The target is an Hpt domain-containing protein from Treponema sp., and the sequence used here may be a single domain of it.

Target sequence: MSYYKKAEWIRPSFNSKFTGNENMETFNRTLALEMVGDEAELLQELERSFVYDKIFDIKTLENLEATDKLEAAAYVHSFKGAARQIAAEKAAFSGQKLEDVLRGKAQGDLKELNSEFSSMLSEAIEIIRKDIE

Starting design, a 75-residue minibinder: MNVKKLLPKKAQEILAEFKEEMPDAYDKYERLVQEAGDAIDDPKEKIETMLDYYESQVNFFILVLPIKRRLNGEN

Folding the sequences together gives this model.
Amino acid sequence: MSYYKKAEWIRPSFNSKFTGNENMETFNRTLALEMVGDEAELLQELERSFVYDKIFDIKTLENLEATDKLEAAAYVHSFKGAARQIAAEKAAFSGQKLEDVLRGKAQGDLKELNSEFSSMLSEAIEIIRKDIE
Amino acid sequence: MNVKKLLPKKAQEILAEFKEEMPDAYDKYERLVQEAGDAIDDPKEKIETMLDYYESQVNFFILVLPIKRRLNGEN
Repeated sequence: MSYYKKAEWIRPSFNSKFTGNENMETFNRTLALEMVGDEAELLQELERSFVYDKIFDIKTLENLEATDKLEAAAYVHSFKGAARQIAAEKAAFSGQKLEDVLRGKAQGDLKELNSEFSSMLSEAIEIIRKDIE
Repeated sequence: MNVKKLLPKKAQEILAEFKEEMPDAYDKYERLVQEAGDAIDDPKEKIETMLDYYESQVNFFILVLPIKRRLNGEN
């Protein structure tokens, strides 16, 4: 469904039935480690990839939104996927909301959602970078 | 699961390889997919979300497998 259930949509699109979502972490290291089968060296390599290899640029996103929203959605999708893969839960959730709006599956303020996604990614990168070093 | 059968055949093969190569990681990811789907009542949205999670799982394995092999091959 392109929309959340109507009764649950009243709160900030982040309904408490996404309850783990109320306790979403900027970086859930315990989960990230479990997702790589508890291989700490493998997790560290994924952390480096997330922090150093994939650079989000909000201006690039804004230009895509003005030109072709589906291309903007694909841009967001790529960074949302990376956040999900490293258990950057807040960034992944924010990215999902933004992608849904860009694909016409939900309504929302793009300026606010762009800023939120950018901020959640930056916060995740900051914490993960410290885990590397 | 039935939702995995909706994926392109190549993606299904990659997930089978993921399960074989990293069974514990695969099982954890499978639980995440199921939890994401269980949070959604609308059947269409449930399927779309689960497919999105499976695509993430495929991309995850494509990213990690070469790294894992390099780390193990340098024993």

The target's site is mostly helical. A nonpolar patch of Met35, Val36, Leu42 and Leu46 is accompanied by acidic Glu34, Glu39 and Glu45, basic Lys80 and Arg84, and polar Gln85. The binder meets it mainly with helices 2 and 3.

All structures and outcomes here are computed, not measured. Each mutant is compared with the baseline, the best design so far, which at first is the starting design.

## Leu63 to lysine

Q: What does L63K do in the binder's helix 3?

A: It is predicted to be harmless, with no gain, so the baseline stays. Leu63 rests against the target's Leu46. Lysine keeps that contact, probably through its long carbon stem, and adds a hydrogen bond to the target's Gln85 that brings no evident benefit.

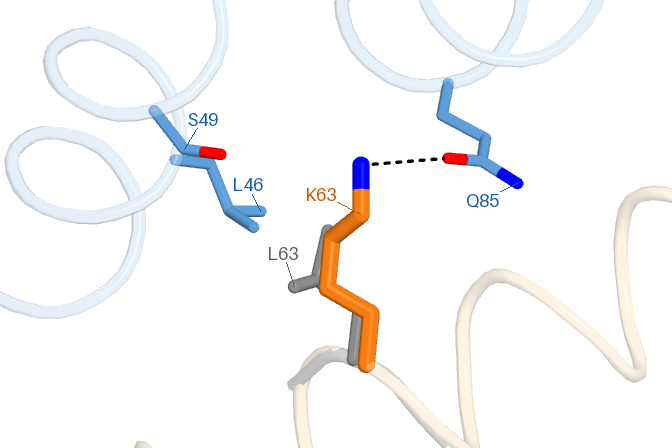
L63K, with the old side chain in gray, the new one in orange, and the target's Leu46, Ser49 and Gln85 in blue. Here and below, any dashes link polar atoms that lie close in one sampled model; the text follows the consensus of the predictions, so the two can differ.

## Tyr29 to arginine

Q: How does Y29R, in helix 2, compare?

A: It ranks about level with the baseline and is not kept. Like tyrosine, arginine lies against the target's Met35, and it adds hydrogen bonds to that residue's backbone and to the target's Gln85. However, the pose shifts, and losses include the salt bridge from binder Glu48 to target Lys105. Gains and losses may cancel.

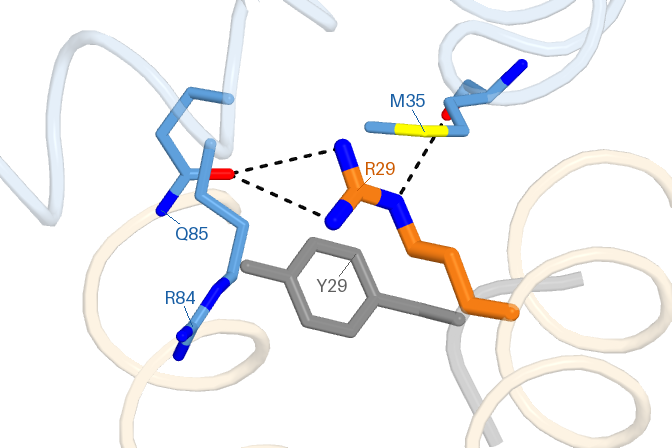
Y29R beside the target's Met35, Arg84 and Gln85.

## Phe60 to tyrosine

Q: What happens when F60Y adds a hydroxyl to this helix 3 ring?

A: The mutant is predicted to bind far worse. Phe60 sits among the target's Met35, Val36, Leu46 and Gln85. Tyrosine trades packing against Met35 for a hydrogen bond to its backbone, while the binder's Ala25, Lys28 and Leu32 lose contacts. The hydroxyl probably crowds a largely nonpolar spot.

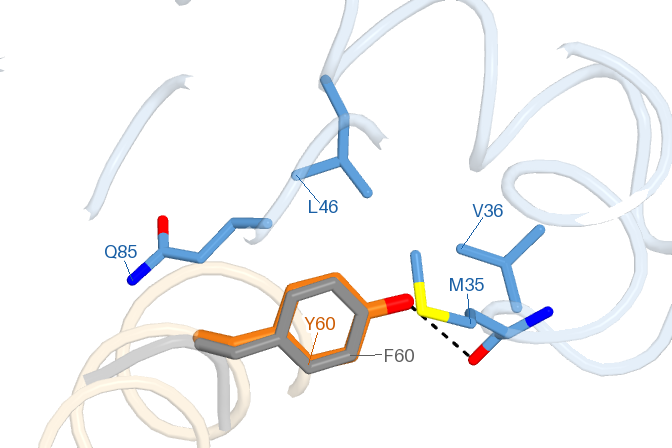
F60Y among the target's Met35, Val36, Leu46 and Gln85.

## Met22 to leucine

Q: How does M22L, in a binder loop, fare?

A: It scores far below the baseline. Met22 packs against the target's Val36, whereas leucine only grazes Val36, Glu39 and Leu42. Binder Leu32 also loses target Leu31. Although leucine is nonpolar too, its branched shape apparently cannot reproduce the fit of flexible methionine.

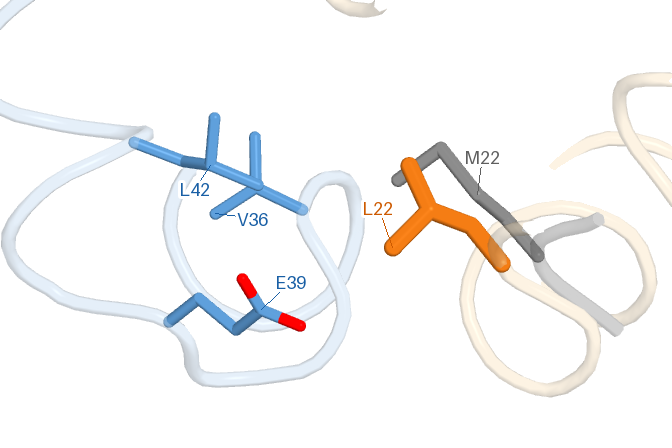
M22L near the target's Val36, Glu39 and Leu42.

## Glu48 to lysine

Q: What follows from the charge reversal E48K in helix 3?

A: It is predicted to be very harmful. Glu48 forms a salt bridge with the target's Lys105, and the substitution puts two positive charges close together instead. Since Y29R loses the same bridge without a net penalty, repulsion may matter more than the missing attraction.

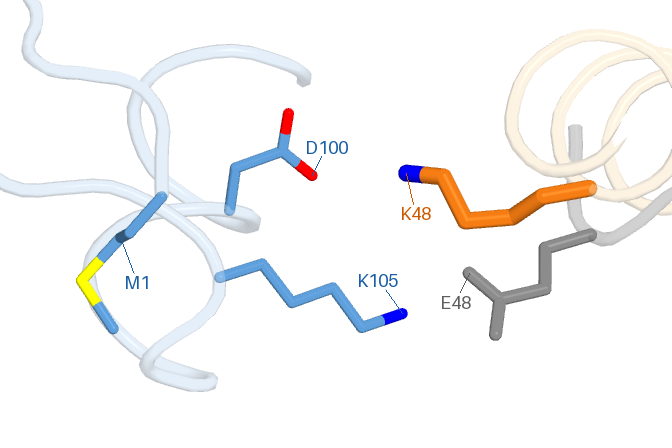
E48K with the target's Met1, Asp100 and Lys105.

## Ala25 to lysine

Q: What is the effect of A25K in helix 2?

A: This mutant ranks far worse. The methyl group of Ala25 sits against the target's Val36. With lysine, the binder cannot be placed reliably, so its new contacts are unknown. A long, charged side chain plausibly has too little room here.

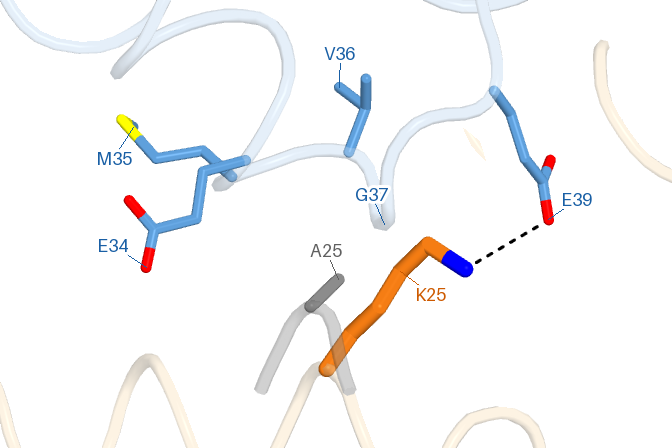
A25K with the target's Glu34, Met35, Val36, Gly37 and Glu39.

## Asn59 to tyrosine

Q: Where does N59Y, in helix 3, rank?

A: It ranks about the same, leaving the baseline in place. Asparagine only brushes the target's Gln85, and the larger tyrosine does no more. The position appears to lie at the edge of the interface, where a ring finds little to cover.

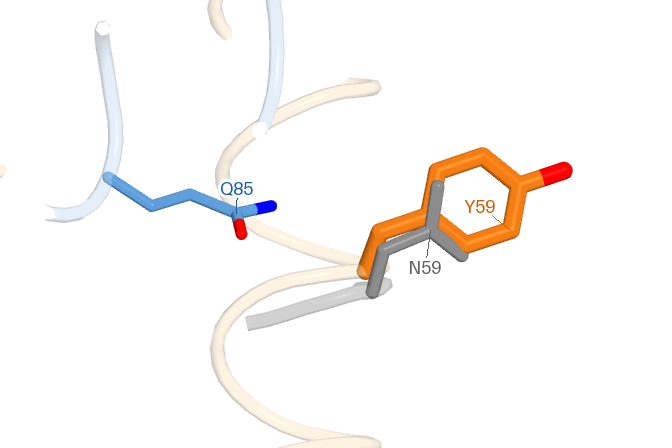
N59Y next to the target's Gln85.

## Met22 to phenylalanine

Q: What does M22F do with an aromatic ring in the binder's loop?

A: It makes a far poorer predicted binder. Phenylalanine keeps methionine's contact with the target's Val36 and also reaches Leu42. But binder Ala25 moves from target Val36 to Met35, binder Leu32 leaves Met35, and binder Ser56 loses its backbone hydrogen bond to target Gln85. As with leucine, shape seems to matter more than nonpolar character alone.

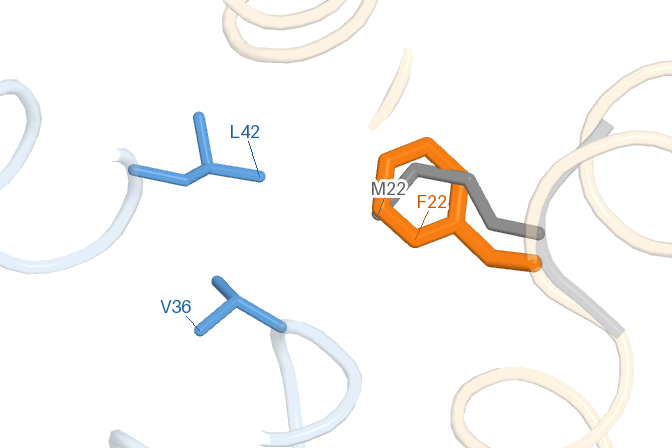
M22F beside the target's Val36 and Leu42.

## Tyr53 to glutamine

Q: How does the design respond to Y53Q in helix 3?

A: It is predicted to bind worse. Both side chains lie against the target's Arg84, but with glutamine, binder Leu32 loses target Leu31 and Met35, and binder Glu48 loses its salt bridge. A broad ring may support the arginine better and so steady the wider interface.

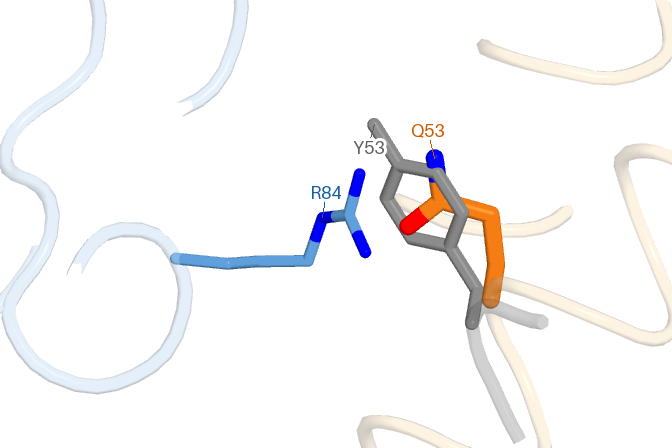
Y53Q alongside the target's Arg84.

## Asp41 to glutamine

Q: What comes of D41Q, which removes a charge from a binder loop?

A: The substitution is predicted to be harmless but no help, and is not carried forward. Neither aspartate nor glutamine makes a lasting contact with the target, which probably explains the unchanged ranking.

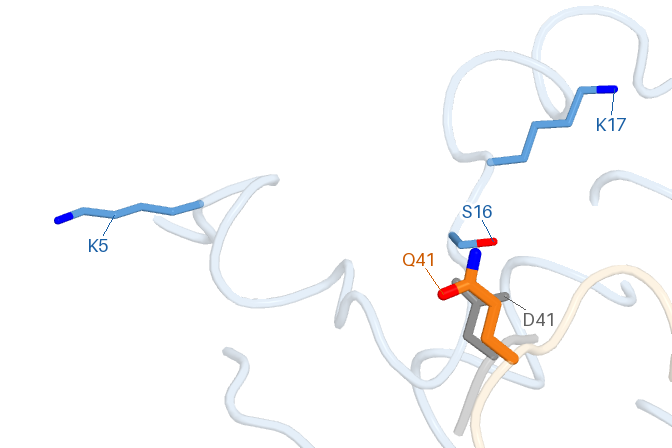
D41Q with the target's Lys5, Ser16 and Lys17.

## Tyr53 to alanine

Q: What happens when Y53A shortens this helix 3 side chain to a methyl group?

A: The mutant scores below the baseline. The pose shifts, and alanine touches the target's Phe14 instead of Arg84. Binder Ser56 loses its hydrogen bonds to target Arg84 and Gln85, and binder Glu48 loses its salt bridge. Together with Y53Q, this suggests that the ring helps seat helix 3.

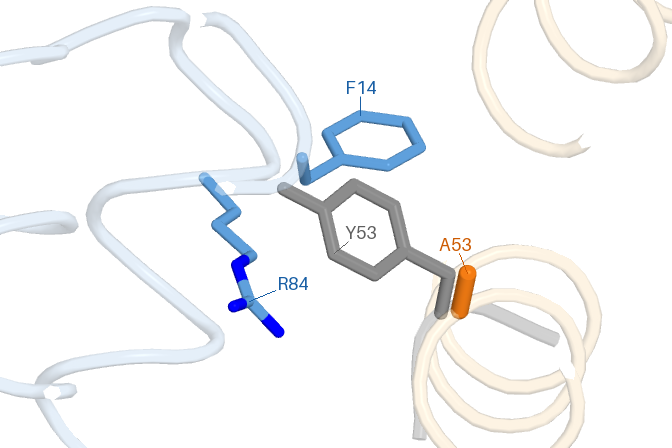
Y53A with the target's Phe14 and Arg84.

## Asp52 to glutamate

Q: How does D52E, a longer acid in helix 3, compare?

A: It ranks worse. Either acid forms salt bridges with the target's Lys80 and Arg84. However, binder Ser56 loses its hydrogen bond to Arg84, binder Phe60 leaves target Val36, and binder Glu48 parts from target Lys105. Accommodating the extra methylene probably disturbs these other contacts.

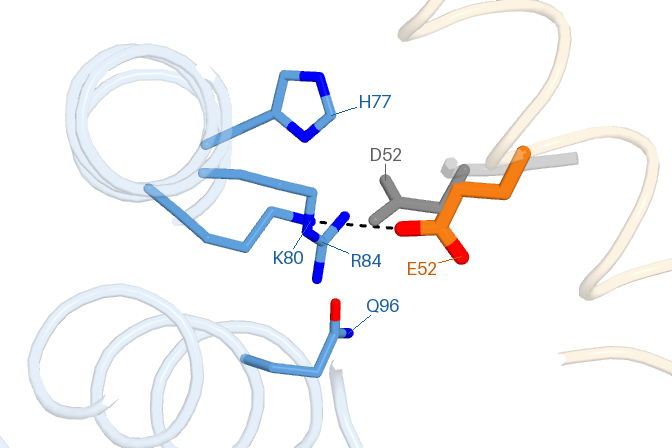
D52E among the target's His77, Lys80, Arg84 and Gln96.

## Ser56 to arginine

Q: What does S56R do in helix 3?

A: It is predicted to be very harmful. Ser56 hydrogen-bonds to the target's Arg84 and makes a backbone hydrogen bond to Gln85. Arginine loses both and presses its positive charge close to Arg84. The pose shifts and the binder's Leu32 and Glu48 lose their contacts, likely through a mix of repulsion and bulk.

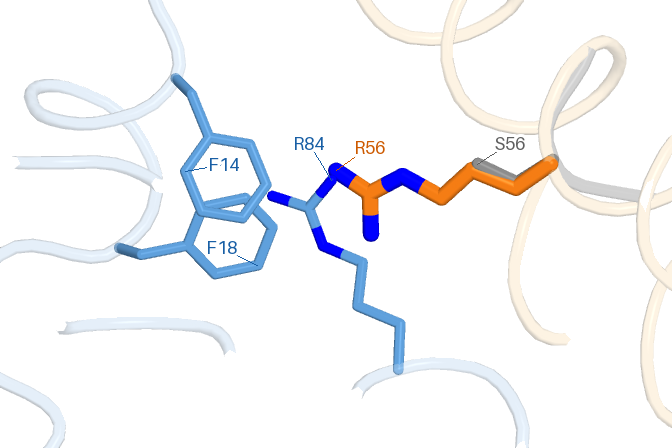
S56R, with the old binder laid onto the new pose, near the target's Phe14, Phe18 and Arg84.

## Lys28 to alanine

Q: How does K28A, in helix 2, fare?

A: It is predicted to bind better and becomes the baseline. Lys28 touches the target's Leu31 and forms a salt bridge with Glu34. Alanine sits against target Glu34 and Met35, while binder Arg31 takes over the bridge. Binder Leu71 gains contact with target Glu45, though binder Leu32 loses its packing. The small side chain may let the helix settle without sacrificing the charge pair.

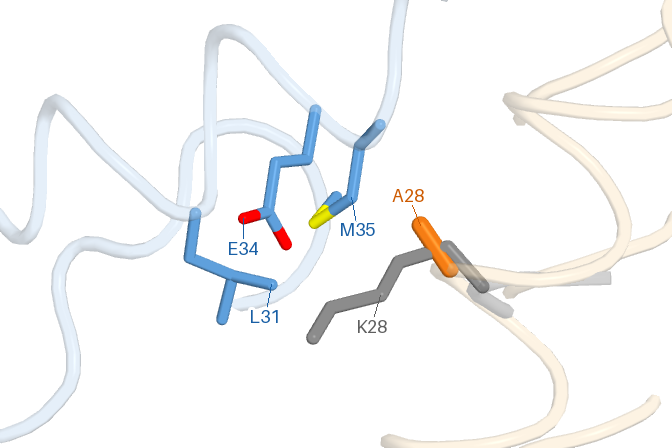
K28A beside the target's Leu31, Glu34 and Met35.

## Tyr29 to tryptophan

Q: What is the effect of Y29W in helix 2, on top of K28A?

A: The mutant scores above the baseline and replaces it, so both substitutions are carried forward. Tyrosine contacts the target's Met35, while tryptophan spans Met35 and Gln85. Its larger ring system probably covers this surface more fully, even though binder Ala28 no longer touches Met35.

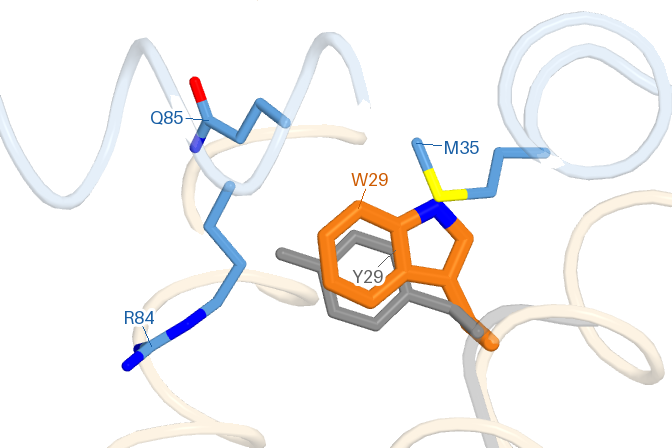
Y29W beside the target's Met35, Arg84 and Gln85.

## Ala25 to valine

Q: Where does A25V, in helix 2, rank?

A: It ranks worse than the baseline. Valine keeps alanine's contact with the target's Val36 and adds Met35, but binder Met22 loses its hold on Val36. Taken with A25K, this suggests a tight space where even modest extra bulk displaces a neighbor.

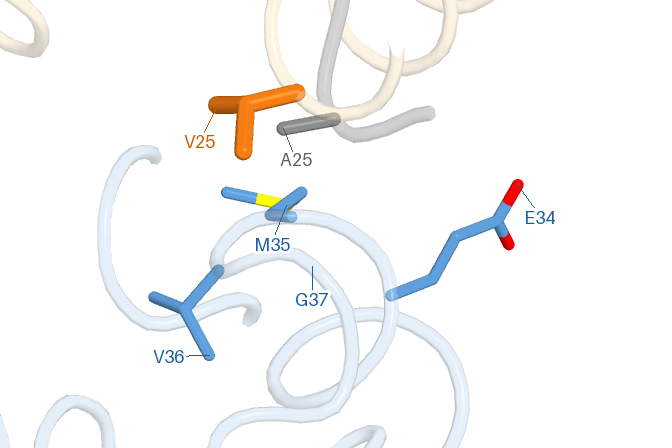
A25V with the target's Glu34, Met35, Val36 and Gly37.

## Ser56 to aspartate

Q: What follows when S56D puts an acid at this helix 3 position?

A: The mutant scores about level with the baseline, so serine stays. Aspartate replaces the hydrogen bond to the target's Arg84 with a salt bridge and packing, and keeps the backbone bond to Gln85. Binder Leu71 loses target Glu45. Either small polar residue seems to fit, and the cost of stripping water from a charge may offset the new bridge.

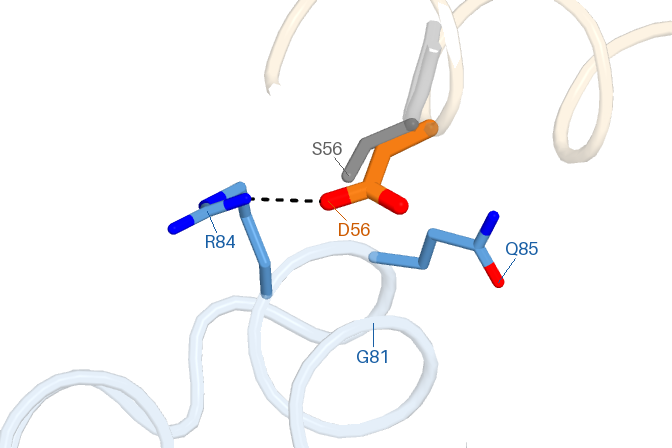
S56D near the target's Gly81, Arg84 and Gln85.

## Pro66 to lysine

Q: How does the design respond to P66K in helix 3?

A: It is predicted to bind about as well, and the baseline is unchanged. Neither residue has a stable target contact. Elsewhere, binder Asp38 and Asp41 gain hydrogen bonds to target Asn15, and packing around target Leu42 and Leu46 rearranges. Removing proline may adjust the helix, but to no net advantage.

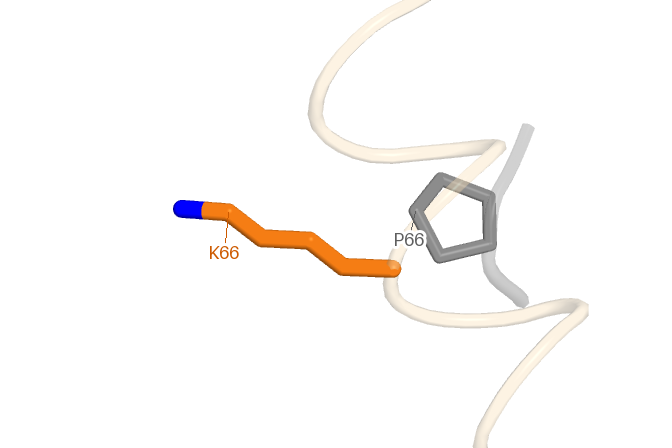
P66K, with no target residue close enough to be drawn.

## Thr49 to glutamine

Q: What does T49Q do in helix 3?

A: It is predicted to be harmless, without improving on the baseline, and is not kept. Threonine makes no consistent contact, and the longer glutamine only skims the target's Arg84 and Gln96, apparently too lightly to matter.

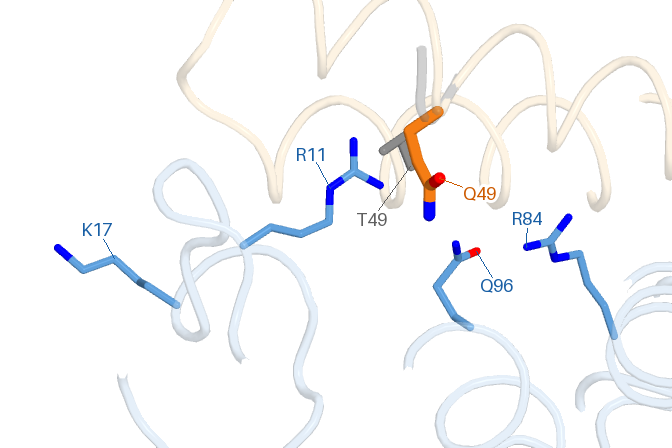
T49Q with the target's Arg11, Lys17, Arg84 and Gln96.

## What the target wants

The top-ranked design in the series is K28A/Y29W. It is a far better predicted binder than the starting design, and its interface is modelled with confidence.

Final sequence: MNVKKLLPKKAQEILAEFKEEMPDAYDAWERLVQEAGDAIDDPKEKIETMLDYYESQVNFFILVLPIKRRLNGEN

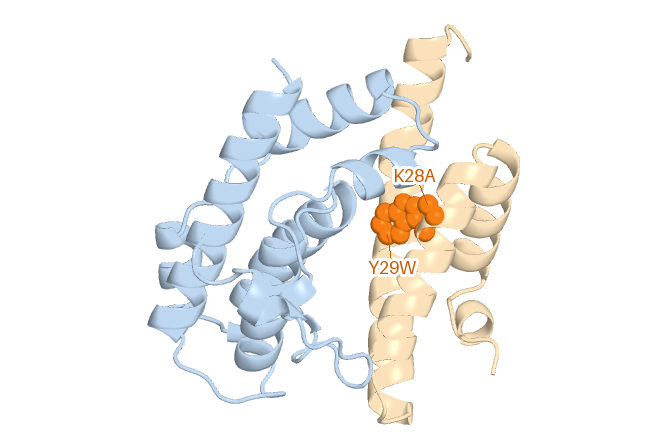
The whole final complex, with the target in pale blue, the binder in pale orange and the K28A/Y29W side chains as orange spheres.

The predictions favor closely fitted nonpolar side chains around the target's Met35 and Val36. On the binder, these are flexible Met22, small Ala25 and Ala28, broad Trp29, and Phe60 with no hydroxyl. The binder's Leu63, Val64, Ile67 and Leu71 extend the packing over target Leu42 and Leu46, although of these only position 63 is varied, and it also accepts lysine.

Around the target's Lys80 and Arg84, the predictions favor a short acid at binder position 52, tyrosine at 53, and serine or aspartate at 56. Binder Arg31 and Lys68 pair with target Glu34 and Glu39, respectively, though neither is tested by substitution.

The substitutions tried at binder positions 41, 49, 59 and 66, which have little or no target contact, make little difference. The predictions argue against positive charge at binder positions 48 and 56, extra bulk at 25, leucine or phenylalanine at 22, a longer acid at 52, loss of the ring at 53, and tyrosine at 60.